# Fitting a nanobody to a LIM domain protein

A surface built from loops and short helices, with greasy, polar and charged groups side by side, poses a problem of compensation. A binder must displace water to reach it. Burying the greasy groups repays that effort, but each buried polar group needs a new partner.

Our target is a LIM zinc-binding domain-containing protein from Tylenchina, possibly a single domain of it, and our binder is a nanobody (VHH).

Target sequence: MNFSSGPRRKICYLCKQPIDVMAPKVEIQRQTVHKECFRCCICDEHLLPGYCAMDDGLCQIDFLFNHFGPLWFCHKHMMLGSGEKLEMLKQKMRNAGVNIA

Starting nanobody: QVQLQESGGGLVQAGGSLRLSCTYSGQTSSIQVSGWFRQAPGKERETVATIFSSDGRTQYADAVKGRFTISRDNAKDTVYLEMNSLKPEDTAVYYCASVSLRGNRITKPNWGQGTQVTVSS

In silico complex, binder last:
Amino acid sequence: MNFSSGPRRKICYLCKQPIDVMAPKVEIQRQTVHKECFRCCICDEHLLPGYCAMDDGLCQIDFLFNHFGPLWFCHKHMMLGSGEKLEMLKQKMRNAGVNIA
Amino acid sequence: QVQLQESGGGLVQAGGSLRLSCTYSGQTSSIQVSGWFRQAPGKERETVATIFSSDGRTQYADAVKGRFTISRDNAKDTVYLEMNSLKPEDTAVYYCASVSLRGNRITKPNWGQGTQVTVSS
């Protein structure tokens, strides 16, 4: 069997790399991601569909999306106030050497 | 709109137990996740426990695992936090919170006013 005319492999929405056919993957909001990439943007804890959330107040902030991609939060962080999450994310960016004017 | 009211706090000796209650009112059918949080003086608010409406799955902070239990009574629109083997370190104002999700986004976070729990040694 060959794949010369078949569909391209799915691209992980988080890391933007191809997902190997046998790699563990997760479908979330009609997007496919590596299971290993699906982590809380604050603490990097591995996430499960149905037990994590995005934040409506943060989802439109471009510098966060550009650095982290889609912003998913674990159970420890998802229910914190949007301002608290924002400050934690800014600190994580500063700790990684990212200049956020 | 969802309103929350905590009750059940108080003074208890170390090793003792308390049960906190959080009663919801308003558009409670939209609540998908409920939780308990706590804030000690001079510290940041931290998550204690969460419960998901869809399947009742629970998650706990490491510091309270095995000692605290979150549960839900949908008929009474009430979420409980059963606290056992209490330690002075558990002293804090305890808040309940609830969220509604739309497409996996938190759109209506609601917080209660808080109830004081004091654990004496």

Numbering runs sequentially along each chain and follows no antibody scheme. Every structure and outcome here is computed, and none is measured at the bench. In each round, a script makes substitutions in the best design so far, the incumbent. The first incumbent is the starting nanobody, which has no reliable placement on the target.

## Round 1

The binder is altered by V33F/S98M, and its predicted grip on the target loosens. Both side chains grow, one in CDR1 and one in CDR3. Neither design docks convincingly, so contacts cannot explain the decline.

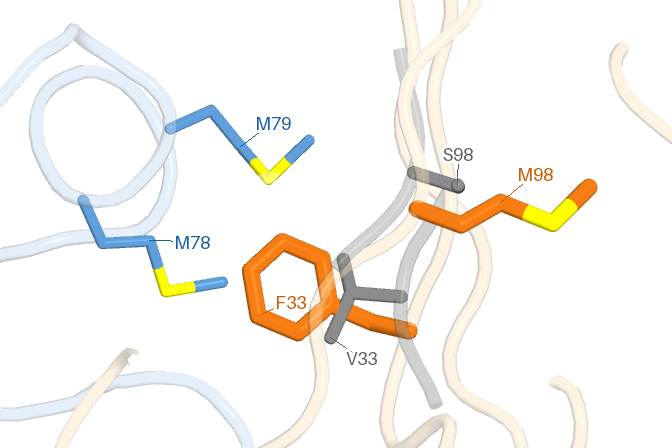
V33F/S98M near target Met78 and Met79, with old side chains gray, new ones orange and target residues blue. Only one of the repeated predictions is pictured each time, with dashes for its possible hydrogen bonds; only those that persist from model to model count as bonds in the text.

## Round 2

Note that S34M/N104D/I106D/T107G is expected to weaken the complex. CDR1 gains a methionine, while CDR3 gains acidic groups and a flexible glycine. The binding geometry remains uncertain, leaving the cause open.

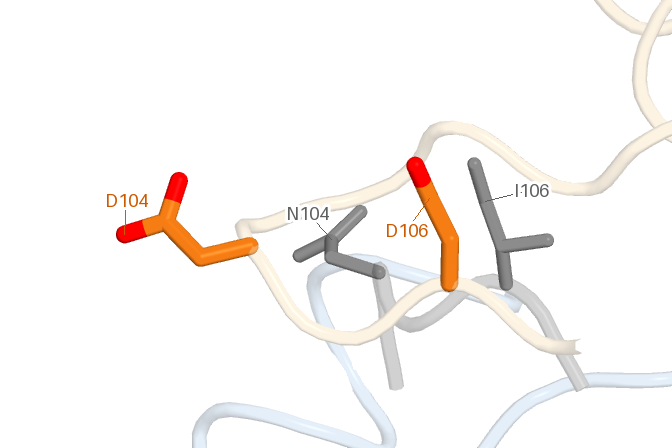
I106D and N104D, with the old binder laid onto the new pose and no target residue close enough to draw.

## Round 3

When T50F/D55A/I106T/T107S is modeled, the complex is destabilized. CDR2 becomes greasier and CDR3 more polar, but there is no trustworthy interface in which to judge either shift.

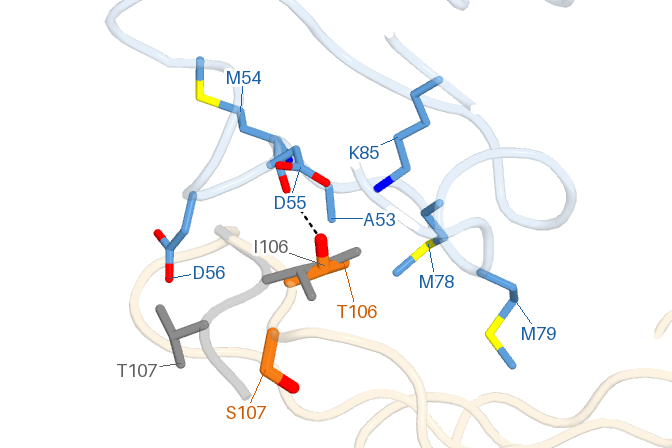
I106T and T107S near target Ala53 to Asp56, Met78, Met79 and Lys85.

## Round 4

Where S34W/R57M/G103Y/T107K is made, predicted affinity is roughly preserved. A definite pose does emerge: Met57 in CDR2 rests against target Tyr51, and Tyr103 in CDR3 makes a backbone hydrogen bond to target Gln29. Binder Trp34 and Lys107 only graze target Met79 and Asp56, respectively. These contacts bring no clear advantage, and the starting design remains the incumbent.

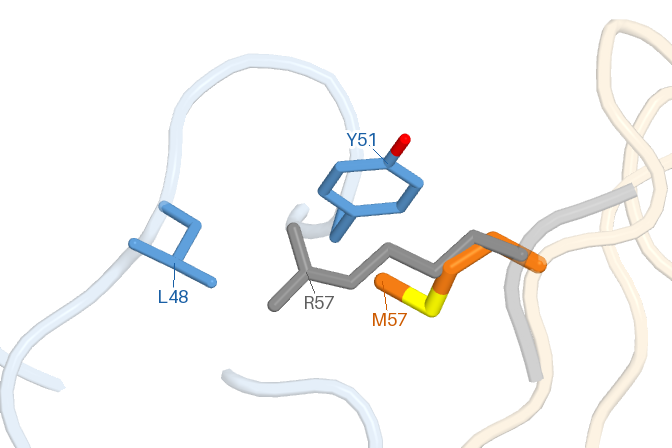
R57M beside target Leu48 and Tyr51.

## Round 5

With D55W/N104L/R105K/I106L, predicted binding suffers. Hydrophobic side chains replace polar ones at position 55 in CDR2 and 104 in CDR3, alongside two conservative swaps. Without a dependable pose, we cannot trace the loss to any contact.

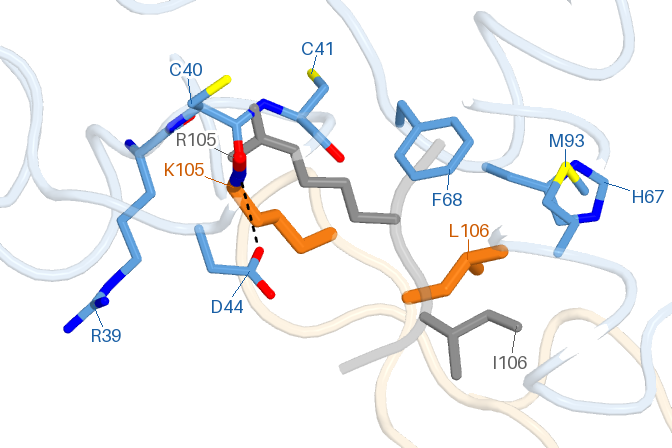
I106L and R105K, with the old binder laid onto the new pose, near target residues including Arg39, Asp44, His67 and Phe68.

## Round 6

Here is the takeaway for Q32Y/I106V: predicted binding improves greatly. The nanobody now settles into a well-defined position. In CDR1, Tyr32 hydrogen-bonds to the backbone of target Gly50 and Cys52 and lies against target Met78. In CDR3, Val106 touches that same methionine, while its main chain pairs with that of target Met54 and Asp56.

Tyrosine plausibly suits this spot because its ring can cover a greasy side chain while its hydroxyl satisfies exposed backbone. The substitutions arrive together, however, so neither earns sole credit. Both are carried forward in the new incumbent.

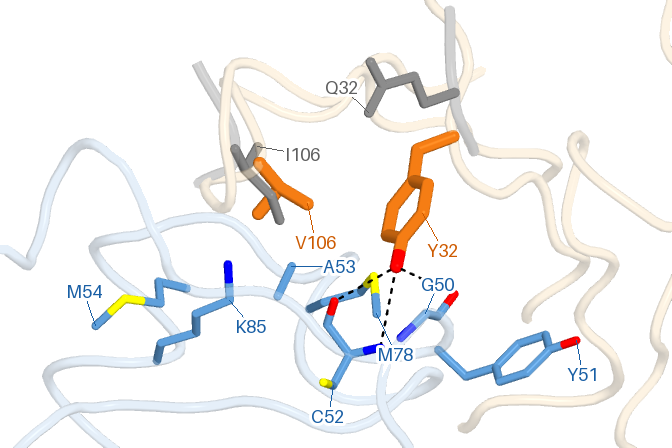
Q32Y/I106V with target Gly50 to Met54, Met78 and Lys85.

## Round 7

The binder is altered by G35P, and its modeled grip loosens. Gly35 in CDR1 just brushes target Met79, whereas the variant docks differently, with Pro35 skimming target Ala96 and Gly97. Proline restricts the backbone and lacks an amide hydrogen, so it may distort the strand that supports the earlier fit.

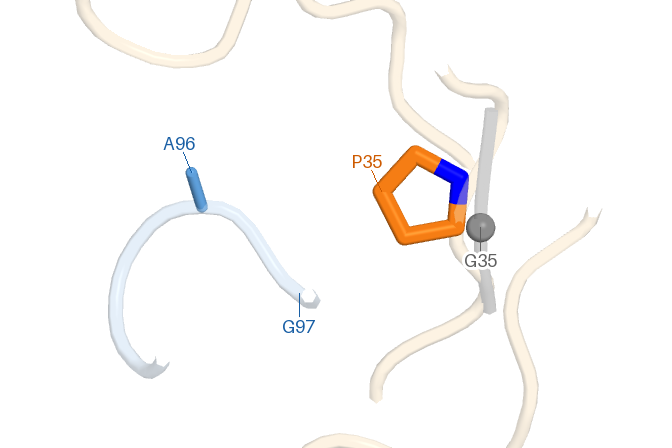
G35P near target Ala96 and Gly97, with the old binder laid onto the new pose.

## Round 8

Note that L101G/N104F is expected to weaken the complex severely. In CDR3, Gly101 loses leucine's faint contact with target Ala53. Phe104 retains asparagine's backbone bond to target Met54 and its packing on Trp72, and also reaches target Ile28 and Gln29.

Nearby, binder Gly103 and Val106 gain contacts, but Arg105 stops packing against target Met54 and Asp56, and Val106 leaves target Met78. The bulky ring, the flexible glycine or both may be shifting the loop out of its seat.

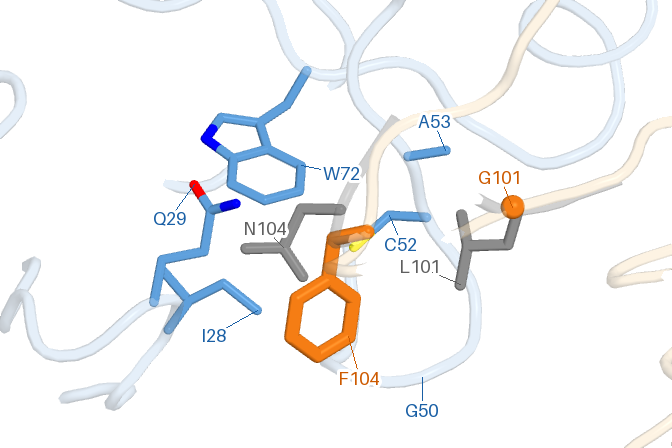
L101G/N104F among target Ile28, Gln29, Gly50, Cys52, Ala53 and Trp72.

## Round 9

When V33L is modeled, the complex is stabilized. Val33 in CDR1 already meets target Met78 and Met79, and leucine keeps both while extending to target His75. Binder Gln59 loses its hydrogen bond to that histidine, evidently an affordable price.

Because this substitution comes alone, the gain belongs to it, probably through a closer hydrophobic fit. Leu33 joins the incumbent.

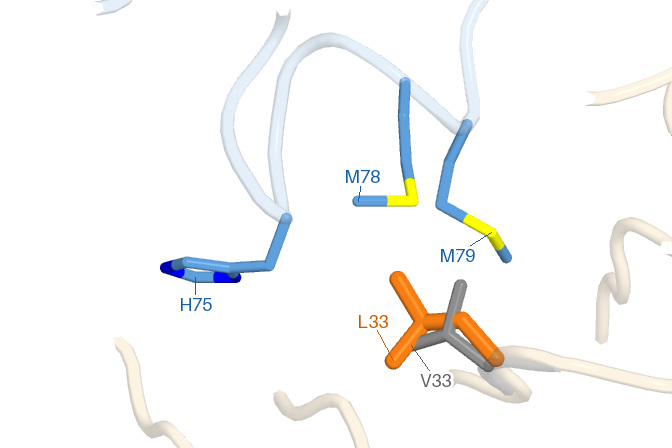
V33L beside target His75, Met78 and Met79.

## Round 10

Where V99M is made, predicted affinity falls sharply. Either side chain at this CDR3 position contacts target Met78 and Met79, so the differences lie elsewhere. Binder Arg45 loses its salt bridge to target Glu84, and binder Glu44 comes close to that like charge. Binder Asn104 and Val106 stop packing against target Met54 and Met78, respectively.

New contacts from binder Thr47 and Val106 do not compensate. The longer side chain may be levering the nanobody out of position.

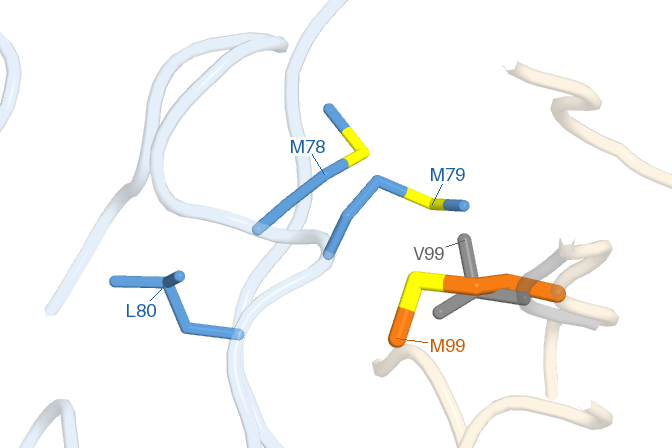
V99M beside target Met78, Met79 and Leu80.

## Round 11

With Y32D/G35L/N104S/V106N, predicted binding suffers badly. No reliable pose survives. In the incumbent, Tyr32 and Val106 cover target Met78, Asn104 lies against target Met54 and Trp72, and Gly35 is barely involved. Aspartate and asparagine are probably poor neighbors for a methionine, though four simultaneous substitutions prevent us from assigning blame.

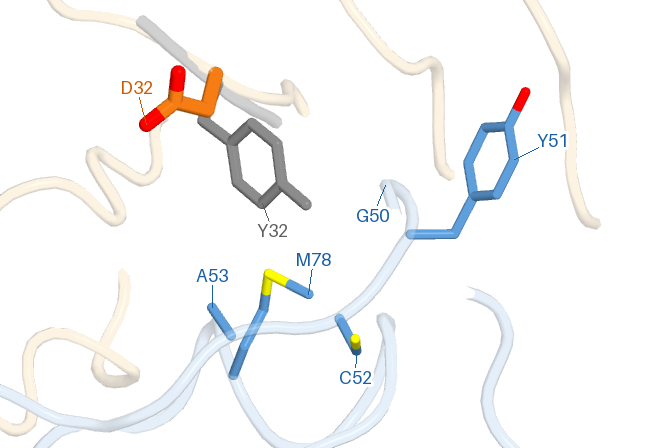
Y32D, with the variant laid onto the earlier pose, near target Gly50 to Ala53 and Met78.

## Round 12

The takeaway for S98I/V99L is that computed binding deteriorates steeply. In CDR3, position 98 still only grazes target Met79, and Leu99 still meets target Met78 and Met79. Yet binder Pro109 leaves target Leu80, Val106 leaves target Met78, and Arg45 loses its salt bridge to target Glu84.

The last two losses echo Round 10. Although Ile98 may contribute, the repetition suggests that position 99 has little room beyond valine.

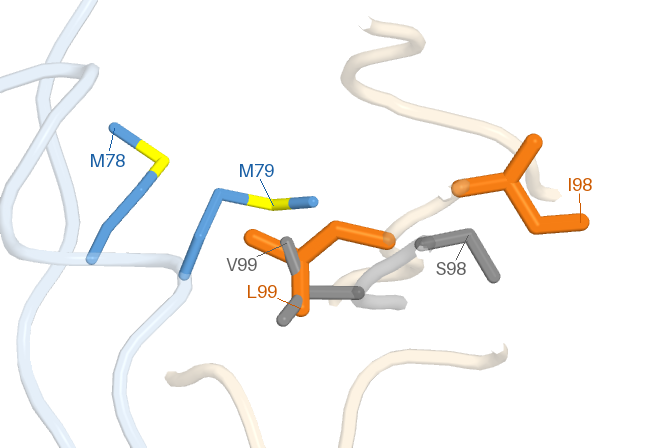
S98I/V99L beside target Met78 and Met79.

## Round 13

The binder is altered by N104D/K108D, and its predicted grip stays about as it was. In CDR3, Asp104 keeps the backbone bond to target Met54 and contact with Trp72, while trading packing on Met54 for packing and a hydrogen bond with target Gln29.

Binder Lys108 has no steady partner, whereas Asp108 hydrogen-bonds to target Ser82 but sits near target Asp55. Repulsion may offset the new bonds. The incumbent stands.

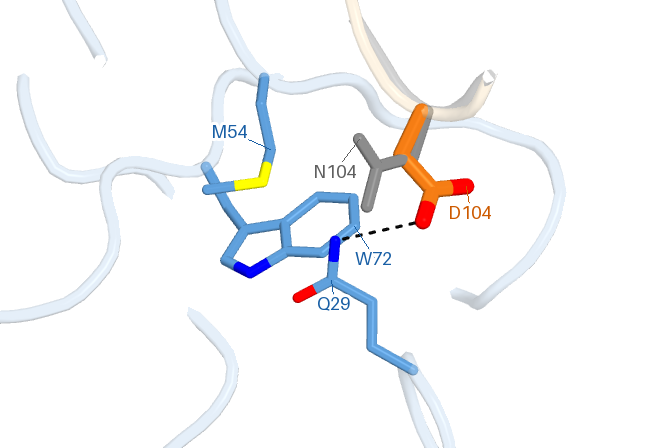
N104D with target Gln29, Met54 and Trp72.

## Round 14

Note that L33D/D55G/R57K/A97F is expected to weaken the complex drastically. The nanobody can no longer be placed with confidence. A carboxylate replaces the leucine that covers target His75, Met78 and Met79, and burying such a charge is likely costly. Replacing binder Asp55 and Arg57, both partners of target Tyr51, could also matter, as could the added bulk at binder position 97 near target Met79.

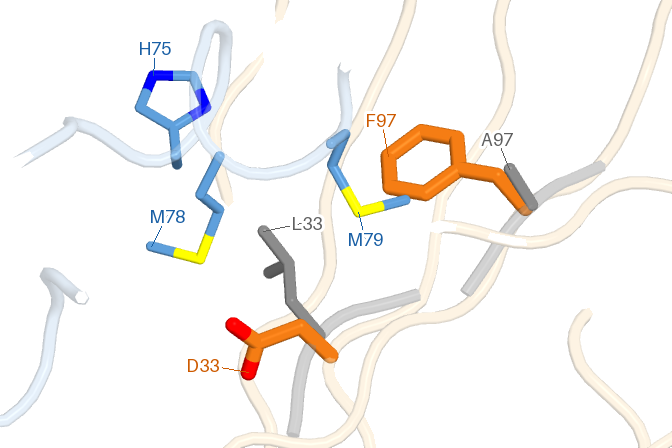
L33D and A97F, with the variant laid onto the earlier pose, near target His75, Met78 and Met79.

## Round 15

When S34M is modeled, the complex is essentially unaffected. Serine and methionine at this CDR1 position both make only glancing contact with target Met79. The extra hydrophobic surface apparently finds little to cover, and the incumbent keeps Ser34.

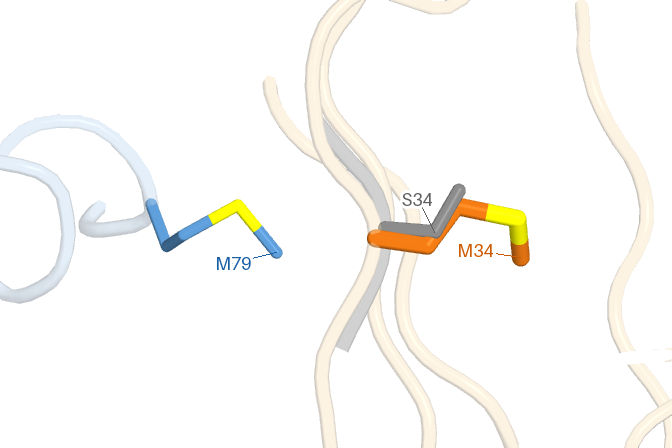
S34M near target Met79.

## Round 16

Where F52Y/N104D/R105Y/T107G is made, predicted affinity climbs. In CDR2, Tyr52 keeps phenylalanine's packing with target Tyr51 and Met78, gives up His75, and adds a hydrogen bond to the Tyr51 backbone. In CDR3, Asp104 engages target Gln29 while retaining the old contacts.

Binder Tyr105 lies along target Met54, Asp56 and Cys59, as arginine does, and also covers target Asp55. Binder Val106 gains target Ala53, while position 107 remains without a steady partner.

Salt bridges from binder Arg102 and Arg105 to target Asp56 disappear. Exposed ion pairs often yield little in water, so added packing and hydrogen bonding may outweigh them. All four substitutions enter the incumbent, their separate contributions unresolved.

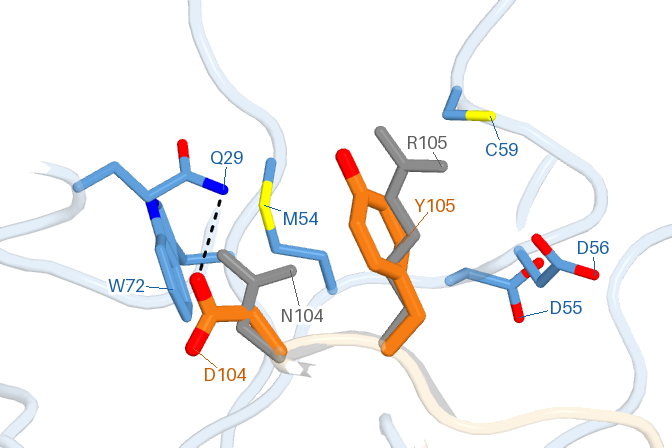
R105Y and N104D with target Gln29, Met54 to Asp56, Cys59 and Trp72.

## Round 17

With Y32S/Y52M/R57V/Y105W, predicted binding suffers heavily. Binder Val57 and Trp105 keep their predecessors' partners. Ser32, however, holds none of tyrosine's contacts, and Met52 loses the bond to the target Tyr51 backbone and exchanges target Met78 for His75.

Binder Val99 and Pro109 also lose packing, despite gains at Phe37, Thr47 and Thr50. Removing the tyrosines at 32 and 52 is the likeliest cause, though neither is tested alone.

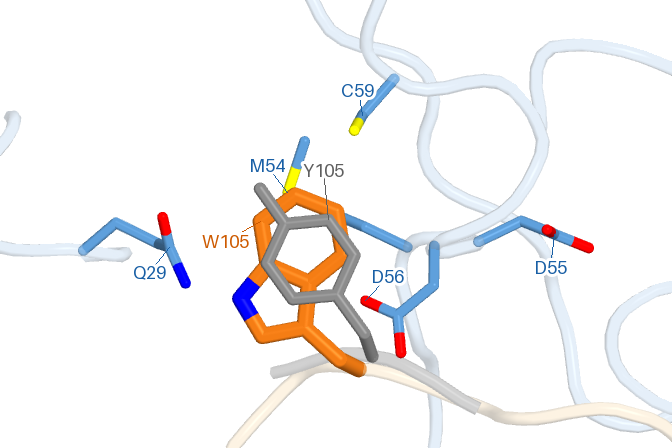
Y105W with target Gln29, Met54 to Asp56 and Cys59.

## Round 18

The takeaway for Y32R/Q59E/D104N/Y105L is that modeled binding deteriorates greatly. Binder Arg32 finds no steady partner, Asn104 loses target Gln29 and packing on Met54, and Leu105 no longer covers target Asp55 or Cys59. Glu59 in CDR2 still touches target His75.

Target Met78 loses the company of binder positions 32, 52 and 99. Uncovering it may explain much of the decline, and arginine's length seems no substitute for a tyrosine ring.

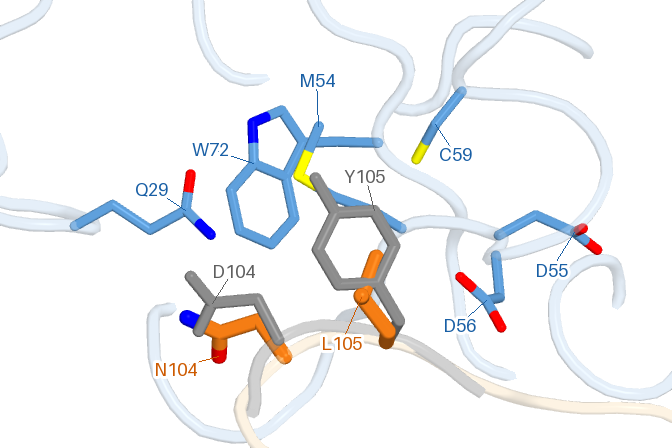
D104N and Y105L with target Gln29, Met54 to Asp56, Cys59 and Trp72.

## Round 19

The binder is altered by Y52F/V106I, and its predicted grip loosens. Ile106 keeps all of valine's partners. Phe52 regains target His75 but, lacking a hydroxyl, loses the bond to the target Tyr51 backbone, which binder Tyr32 now takes up. Binder Tyr105 slips off target Asp55.

The missing hydroxyl or isoleucine's extra bulk could be responsible, and the contacts do not settle which. The incumbent is retained.

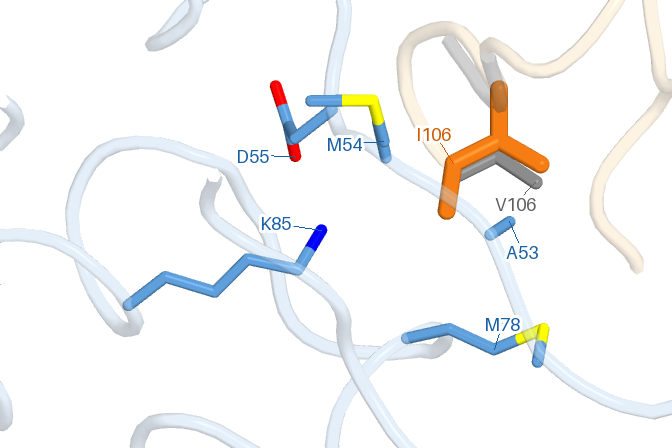
V106I near target Ala53 to Asp55, Met78 and Lys85.

## What this target asks of a binder

The best design is the incumbent from Round 16, carrying Q32Y/V33L/F52Y/N104D/R105Y/I106V/T107G. It has a confidently modeled interface and is predicted to bind far better than the start.

Final sequence: QVQLQESGGGLVQAGGSLRLSCTYSGQTSSIYLSGWFRQAPGKERETVATIYSSDGRTQYADAVKGRFTISRDNAKDTVYLEMNSLKPEDTAVYYCASVSLRGDYVGKPNWGQGTQVTVSS

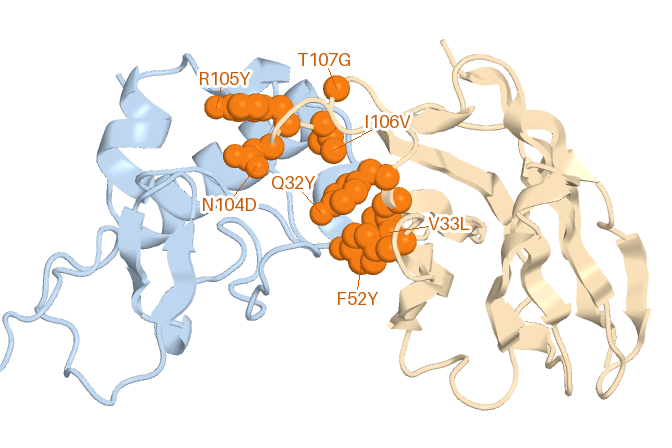
The final complex, with the target pale blue, the binder pale orange and side chains that differ from the start as orange spheres.

The predictions favor a closely fitted hydrophobic cover over target Met78 and Met79, supplied by binder Tyr32, Leu33, Tyr52, Val99 and Val106, with Phe37 and Pro109 alongside. Size matters by position: leucine outperforms valine at 33, whereas valine outperforms methionine at 99.

They also favor satisfying the target's exposed backbone. Tyrosines at binder positions 32 and 52 combine packing with hydrogen bonds along target Gly50 to Cys52, and the main chain at binder positions 104 and 106 pairs with target Met54 and Asp56. Around this core, binder Asp55 and Arg57 meet target Tyr51. A small polar residue at binder position 104 and a tyrosine at 105 suit the best model, though their benefit appears only in combination with other substitutions.

The predictions disfavor proline at binder position 35 and longer side chains at 99. On the evidence of combined substitutions, they also disfavor small or charged residues at 32 and an acid at 33. Above all, they favor keeping target Met78 covered, since the variants that give up that packing fare much worse even when they gain contacts elsewhere.